Engineer: What surface of the target does the binder cover?

Analyst: A largely nonpolar helical face and the adjoining loop of a YCII-related domain-containing protein from Dyadobacter sp. UC 10. The 88-residue minibinder lays three strands against it. Every structure and binding effect here is a computational prediction, not a measurement.

Engineer: The target sequence is: MSMKKYLVLYKAPVGANKQMEGATAEQQVEGMKAWMDWAQKCGGRLVDMGQPLANGLSLSSTGSSSAHSQIAGFSILQVADMHEAESLMQGHPHLAWNAECRIELHETQPVPGM

The starting binder is: GERERGRRVRVVFFFLLKVRDKKTGRVYVFAGMYSAVVPGSPSEIRSALYRALKRFLDSVRRKLRSLGIGDRVDVELFKVVFVLVPEQ

Here is the predicted structure of the unmutated complex.
């Protein structure tokens, strides 16, 4: 059975960024534990745990500016379908961080000719 | 003194180990969290790390044996992270 890769994007609005800046060491420990527990739950379906992202740049034909996407991190899953990907994200610690935090799941598509 | 109180830290170690069963191809991920309160010197933190690592690996070995896998694995990822939490 063919497995599909999903790009997971963790989005965090301005309020969530402010909350993260004030995190105590104890809050960092709790957050890290929750992410590790999630990684263990996913097992081999978590192809890349990902990394935090910052300092985004938006480029166009006329110049560049700071990115507006509010993308704060990523992961890569390999699962049977979107339903399974969504199921793995239930209760994810990113969604508990701030009520406005969001997770986007994007199914990768074949590159044409490959 | 103040130096004495500021020298002790709680260090929290996180381990993540991803292995593949050579026979079935199944992947397992083991996570562990271990803490200790030690003087905040690099040598004391390093010693605490070694002790925590031994405990984690012993725990993983036991779990793999209970699953019937034993030493029949390839390690695909091993990540170690720690956080220093100052004692009041």
């Amino acid at each position: 059975m063919s497995m599909k890769k999903y790009l997971v994007l963790y989005k965090a609005p301005v309020g969530a960024n402010k909350q993260m800046e004030g995190a105590t060491a104890e809050q960092q420990v709790e957050g890290m534990k929750a992410w590790m527990d999630w990684a263990q739950k996913c097992g081999g379906r978590l192809v890349d745990m990902g990394q935090p992202l910052a300092n985004g740049l938006s480029l166009s034909s006329t110049g560049s500016s700071s990115a507006h996407s509010q993308i704060a991190g990523f992961s890569i899953l390999q699962v049977a379908d979107m339903h399974e990907a969504e199921s793995l994200m239930q209760g994810h610690p990113h969604l508990a961080w701030n009520a406005e935090c969001r997770i986007e799941l994007h199914e990768t598509q074949p590159v044409p000719g490959m | 003194g103040e130096r004495e109180r500021g020298r002790r830290v709680r260090v929290v170690f996180f381990f993540l180990l991803k292995v593949r069963d050579k026979k079935t191809g199944r992947v397992y991920v083991f996570a562990g969290m271990y803490s200790a309160v030690v003087p905040g010197s690099p040598s004391e933190i390093r010693s605490a790390l070694y002790r925590a690592l031994k405990r984690f690996l012993d725990s993983v070995r036991r779990k793999l044996r209970s699953l019937g896998i034993g030493d029949r694995v390839d390690v695909e990822l091993f990540k170690v992270v720690f956080v220093l939490v100052p004692e009041q």

Each variant is compared with the parent, the best design so far. Does p.Val12Met make the binder bind better?

Analyst: No, predicted binding falls sharply. In the parent, binder Val12 on the first strand rests against target Val29. With methionine, no reliable bound arrangement emerges. The longer, more flexible side chain may fit poorly where a compact one sits, but there are no dependable contacts to confirm that.

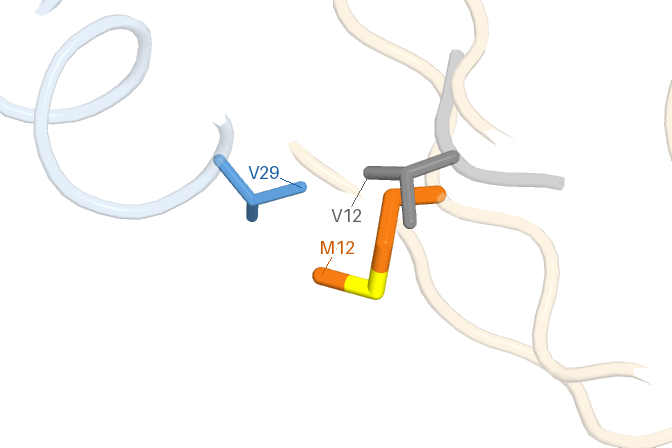
The p.Val12Met substitution beside target Val29, with the old side chain gray, the new one orange and target residues blue. Each close-up shows one of several predicted models, with close polar atoms joined by dashes; the text goes by what most predictions agree on, which may be fewer bonds.

Engineer: Is p.Ala31Ile an upgrade?

Analyst: No, a large predicted downgrade. Binder Ala31, on the second strand, lies against target Met36 and Gln40 and makes a backbone hydrogen bond to Gln40. The isoleucine variant has no convincing pose. I infer that a bulkier side chain is hard to accommodate where the backbone comes so close to the helix.

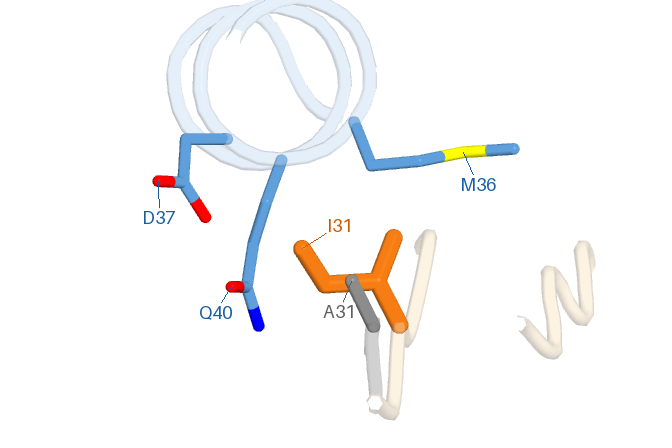
The p.Ala31Ile substitution with target Met36, Asp37 and Gln40.

Engineer: What's the likely effect of p.Phe14Gln, p.Leu16Phe, p.Ala31Val and p.Val83Ile together?

Analyst: Likely a loss in binding. Binder Phe14 spans target Val29, Met32, Lys33 and Met36, whereas glutamine reaches only Met36. Binder position 16 gives up target Met36 and Met49 and just grazes Leu46. Binder Val31 keeps alanine's contacts, and position 83 moves from target Ala25 and Val29 to Met32.

The whole binder shifts: its Met33 gains target Met32, but its Val12, Val27 and Val29 each lose a contact. Thinner nonpolar packing is a plausible cause, though no single substitution can be blamed.

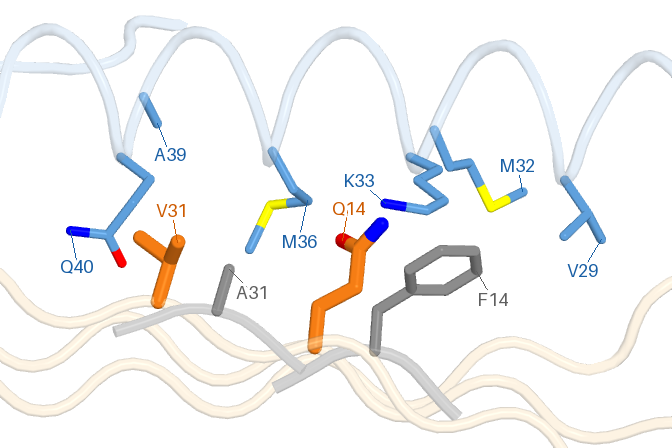
The p.Ala31Val and p.Phe14Gln substitutions with target Val29, Met32, Lys33, Met36, Ala39 and Gln40.

Engineer: Tell me whether p.Phe14Lys leaves binding better or worse than the parent.

Analyst: Much worse, by prediction. The binder's ring covers a broad patch of the target helix, and with lysine the complex has no trustworthy pose. A flexible, charged side chain is probably a poor replacement among valine and methionines, especially beside the target's own Lys33.

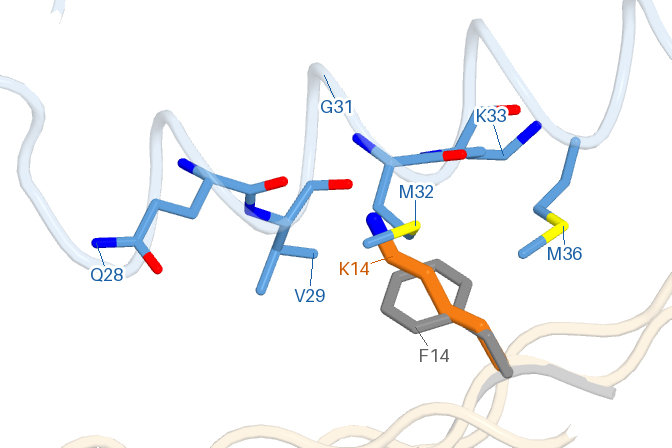
The p.Phe14Lys variant laid onto the parent's pose, with target Gln28, Val29, Gly31, Met32, Lys33 and Met36.

Engineer: Does p.Lys18Arg improve binding?

Analyst: Yes, predicted binding goes up. Binder Lys18, on the first strand, only brushes Leu46 and Val47 in the target loop. Arginine makes a hydrogen bond to the Leu46 backbone. Its guanidinium group keeps the positive charge while offering several donors, which probably suits the loop's exposed carbonyls. This variant becomes the parent.

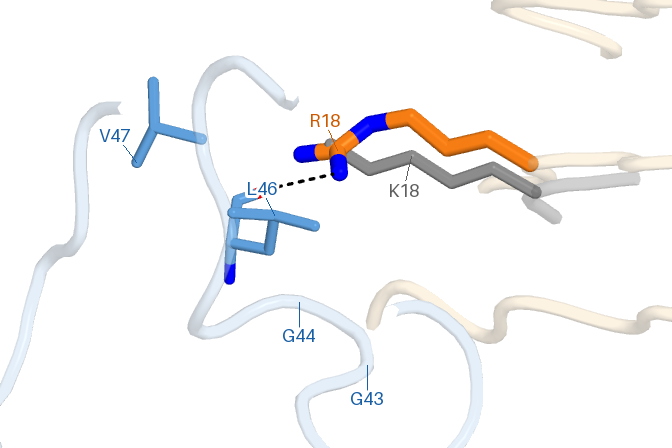
The p.Lys18Arg substitution with target Gly43, Gly44, Leu46 and Val47.

Engineer: Would p.Val12Thr be an upgrade?

Analyst: No, the prediction is a steep downgrade. Binder Thr12 still touches target Val29, so the contacts alone don't explain it. Threonine has nearly valine's shape but swaps a methyl for a hydroxyl, which may be costly to bury. Taken with methionine, this suggests the position needs both compactness and nonpolar character.

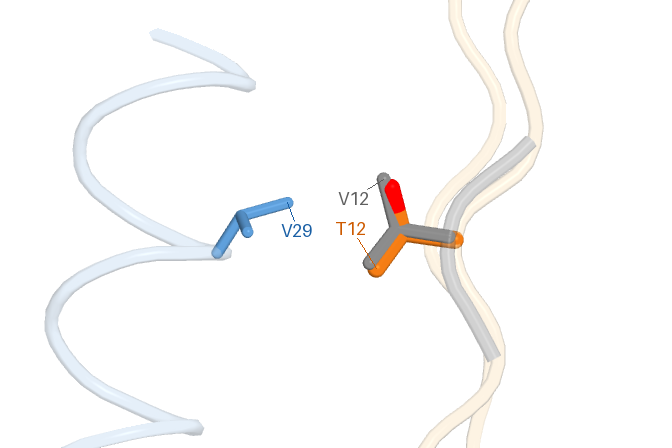
The p.Val12Thr substitution beside target Val29.

Engineer: What should I expect from p.Val83Ile on its own?

Analyst: Likely a gain in binding. On the third strand, binder Val83 meets target Ala25 and Val29, while isoleucine meets Gln28 and Val29. The extra carbon may fill the space along the helix better, with branching that still suits a strand. This substitution was also in the earlier losing combination, so a group's result need not describe each member. It is carried forward alongside Arg18.

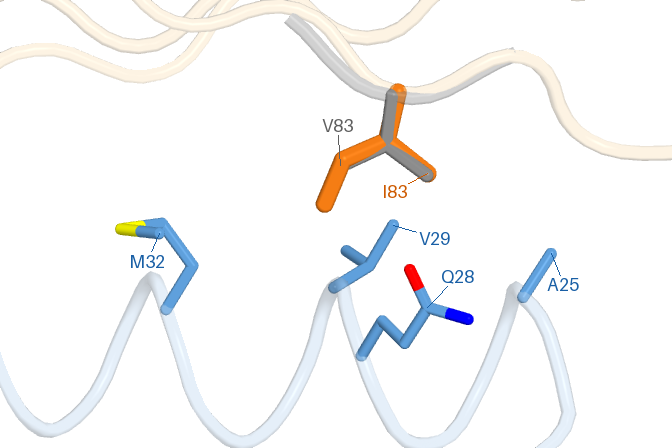
The p.Val83Ile substitution with target Ala25, Gln28, Val29 and Met32.

Engineer: Does p.Glu76Tyr leave binding better or worse than that parent?

Analyst: Worse, in the prediction. Neither glutamate nor tyrosine at this third-strand position of the binder makes a lasting contact with the target. Trading a charge for an aromatic ring might affect the binder itself, but the interface offers no explanation.

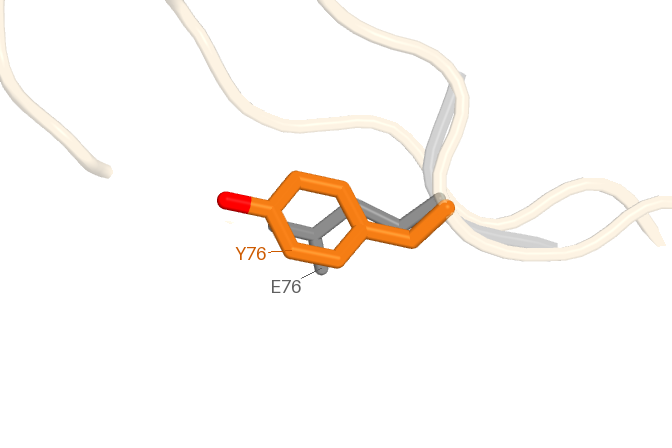
The p.Glu76Tyr substitution, with no target residue close enough to be drawn.

Engineer: Does p.Lys79Arg help the binder hold the target?

Analyst: No, predicted binding stays about the same. Binder position 79, also on the third strand, has no persistent target contact with either residue. The charge is preserved and arginine finds no new partner, which fits the lack of change. The parent keeps lysine.

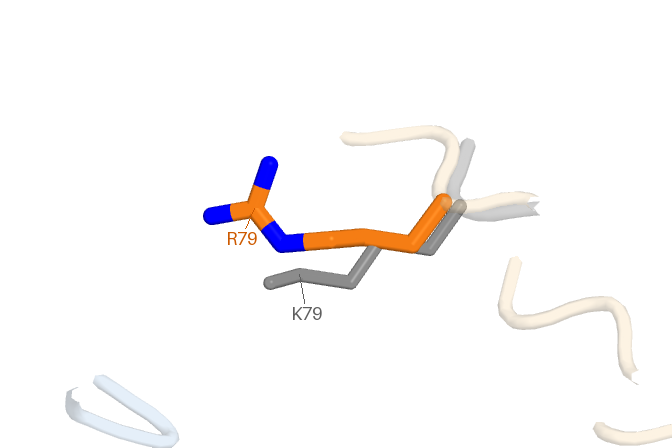
The p.Lys79Arg substitution, with no target residue near enough to show.

Engineer: Is the combination of p.Leu16Arg, p.Phe30Val, p.Ala31Leu and p.Val81Met an upgrade?

Analyst: No, a major predicted downgrade, with no reliable pose. In the parent, binder Leu16 sits on target Met36 and Ala39, and Ala31 on Met36 and Gln40. Binder Phe30 skims target Gln40, and Val81 skims Met32 and Met36. Placing a charge on nonpolar surface and enlarging position 31 are both plausible problems, but their effects can't be separated from the rest.

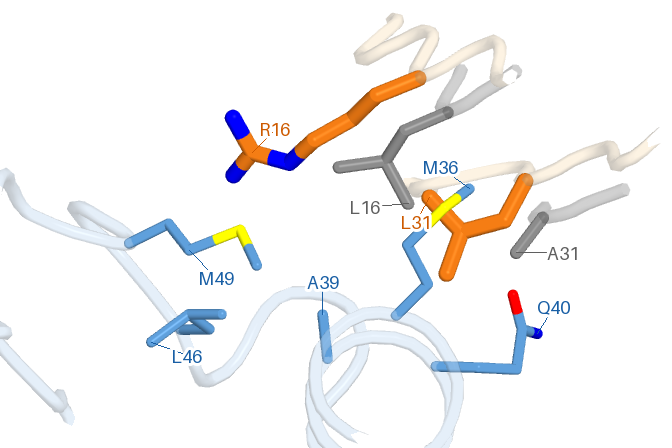
The p.Ala31Leu and p.Leu16Arg substitutions with target Met36, Ala39, Gln40, Leu46 and Met49.

Engineer: What's the likely effect of p.Phe30Gln, p.Ala31His, p.Ile83Leu and p.Leu84Phe?

Analyst: Likely a large loss in binding. Binder His31 keeps target Met36 and Gln40, adds Asp37, and hydrogen-bonds to Asp37 and Gln40. Binder Leu83 retains isoleucine's partners, position 30 still grazes target Gln40, and position 84 loses its faint touch on Ala25. Elsewhere, binder Val27 and Lys79 gain hydrogen bonds to the backbones of target Gly44 and Gly50, and Val81 settles on Met32.

These contacts don't account for the loss, and they show that added hydrogen bonds need not improve a design. Position 31 is enlarged again, though it isn't isolated here.

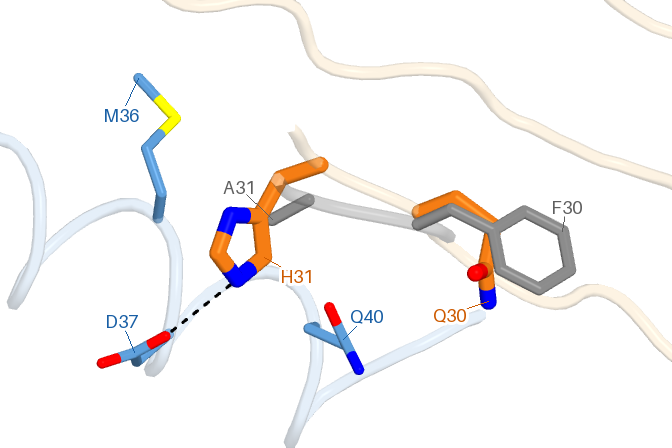
The p.Ala31His and p.Phe30Gln substitutions with target Met36, Asp37 and Gln40.

Engineer: Tell me whether p.Val12Ile, p.Phe14Tyr, p.Val27Ile and p.Leu84Tyr together do better or worse than the parent.

Analyst: Far worse, as computed, and no credible pose remains. In the parent, binder Val12 and Phe14 share target Val29, binder Val27 lies on target Gly44, and binder Leu84 is barely in reach of Ala25. Each substitution looks modest, but all add bulk, which a close-fitting interface may not tolerate. This variant can't tell us which matters most.

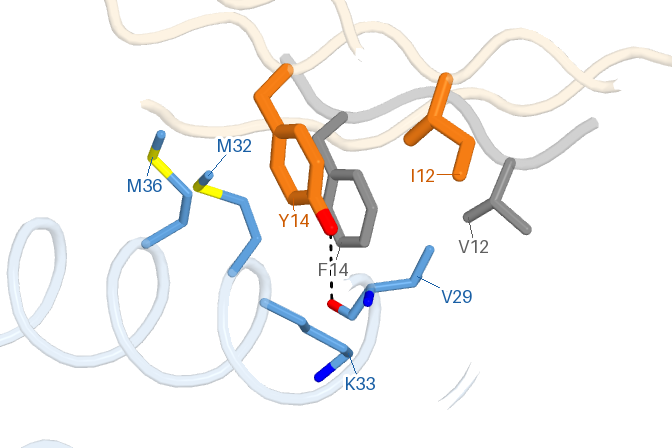
The p.Phe14Tyr and p.Val12Ile substitutions with target Val29, Met32, Lys33 and Met36.

Engineer: Does p.Arg18Tyr make it bind better?

Analyst: No, it is predicted to bind worse. Like arginine, binder Tyr18 hydrogen-bonds to the backbone of target Leu46, but binder Val29 loses its packing against target Gln40. That hydrogen bond is evidently not the whole story. Arginine may combine flexible reach with multiple donors in a way neither lysine nor a rigid phenol does.

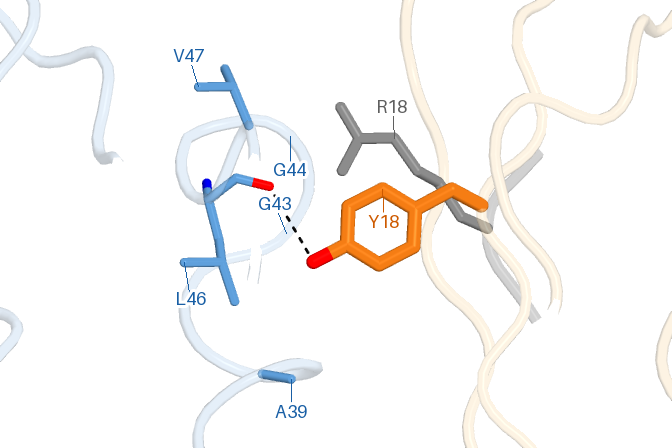
The p.Arg18Tyr substitution with target Ala39, Gly43, Gly44, Leu46 and Val47.

Engineer: Are p.Phe14Met, p.Phe30Met, p.Val81Ile and p.Ile83Lys an upgrade as a set?

Analyst: No, a severe downgrade in the prediction. Binder Met14 holds only target Met32 out of the ring's broad patch. Binder Lys83 trades packing on target Gln28 and Val29 for a hydrogen bond to Gln28. Binder Ile81 sits more firmly on target Met32 and Met30 still skims Gln40, while binder Ala31 stops packing on Gln40. Uncovering the nonpolar helix face probably hurts, though the responsibility can't be divided.

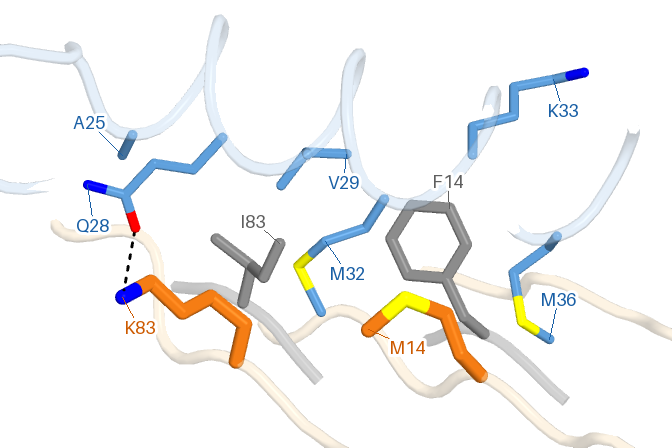
The p.Phe14Met and p.Ile83Lys substitutions with target Ala25, Gln28, Val29, Met32, Lys33 and Met36.

Engineer: What's the likely effect of p.Phe14Tyr alone?

Analyst: Likely a heavy loss in binding. Binder Tyr14 keeps all of phenylalanine's partners and adds a hydrogen bond to the backbone of target Val29, so lost contacts aren't the explanation. Perhaps burying the hydroxyl costs more than that bond repays, since helical carbonyls usually have partners already. With the glutamine, lysine and methionine variants, it points to a preference for a wholly nonpolar ring.

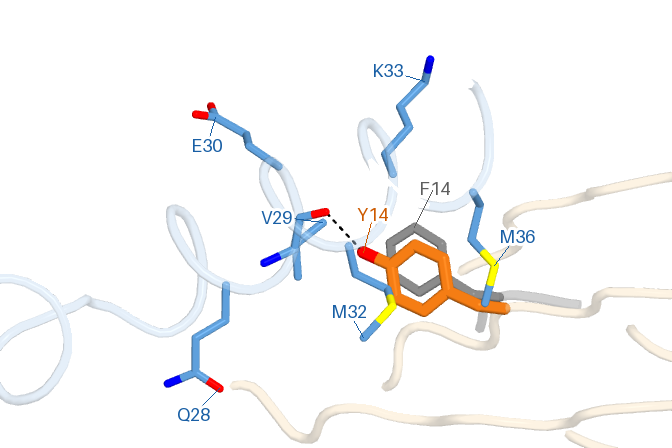
The p.Phe14Tyr substitution with target Gln28, Val29, Glu30, Met32, Lys33 and Met36.

Engineer: Do p.Gly1Ser, p.Val11Ala, p.Lys23Arg and p.Phe78Glu leave binding better or worse than the parent?

Analyst: Better, by prediction, and all are carried forward. Binder positions 1 and 23, in loops, and 11, on the first strand, have no sustained target contact before or after. Binder Phe78 on the third strand has none either, but glutamate hydrogen-bonds to the backbone of target Met49, despite the like charge of nearby Asp48.

Binder Arg18 also gains a hydrogen bond to the backbone of target Val47, while binder Lys79 packs on Met49 and bonds to the Gly50 backbone. A closer fit to the loop may explain the gain, but no one substitution can take the credit.

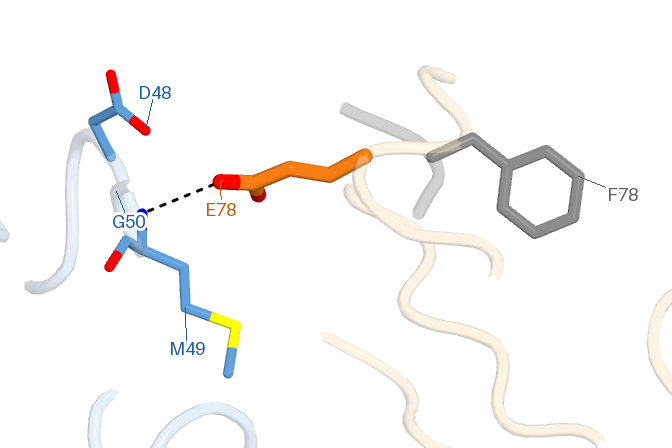
The p.Phe78Glu substitution, with the old binder laid onto the new pose, beside target Asp48, Met49 and Gly50.

Engineer: Which design is best overall?

Analyst: That one, carrying p.Gly1Ser, p.Val11Ala, p.Lys18Arg, p.Lys23Arg, p.Phe78Glu and p.Val83Ile. It is predicted to bind far better than the starting binder, and its interface is modelled with confidence.

Its sequence is: SERERGRRVRAVFFFLLRVRDKRTGRVYVFAGMYSAVVPGSPSEIRSALYRALKRFLDSVRRKLRSLGIGDRVDVELEKVVFILVPEQ

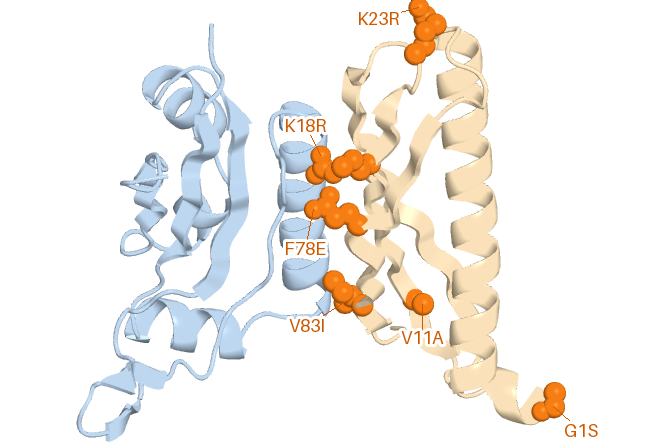
The whole final complex, with the target pale blue, the binder pale orange and side chains that differ from the start as orange spheres.

Engineer: So what does this target want from a binder?

Analyst: On the helix, the predictions favor closely fitted nonpolar side chains. That means binder Phe14 across target Val29, Met32, Lys33 and Met36, flanked by compact Val12 and by Leu16, which covers target Met36, Ala39 and Met49. They favor small Ala31 beside target Gln40, and isoleucine over valine at binder position 83, against target Gln28 and Val29.

At the loop, they favor hydrogen bonds to the target backbone: binder Arg18 to Leu46 and Val47 and, less certainly because they arrive with a group of substitutions, binder Glu78 and Lys79 to Met49 and Gly50.

They argue against polar or charged groups at binder positions 12 and 14, extra bulk at 12 and 31, and tyrosine at 18 or 76. On the helix face, no variant that adds a hydrogen bond comes out ahead, so preserve the nonpolar fit there.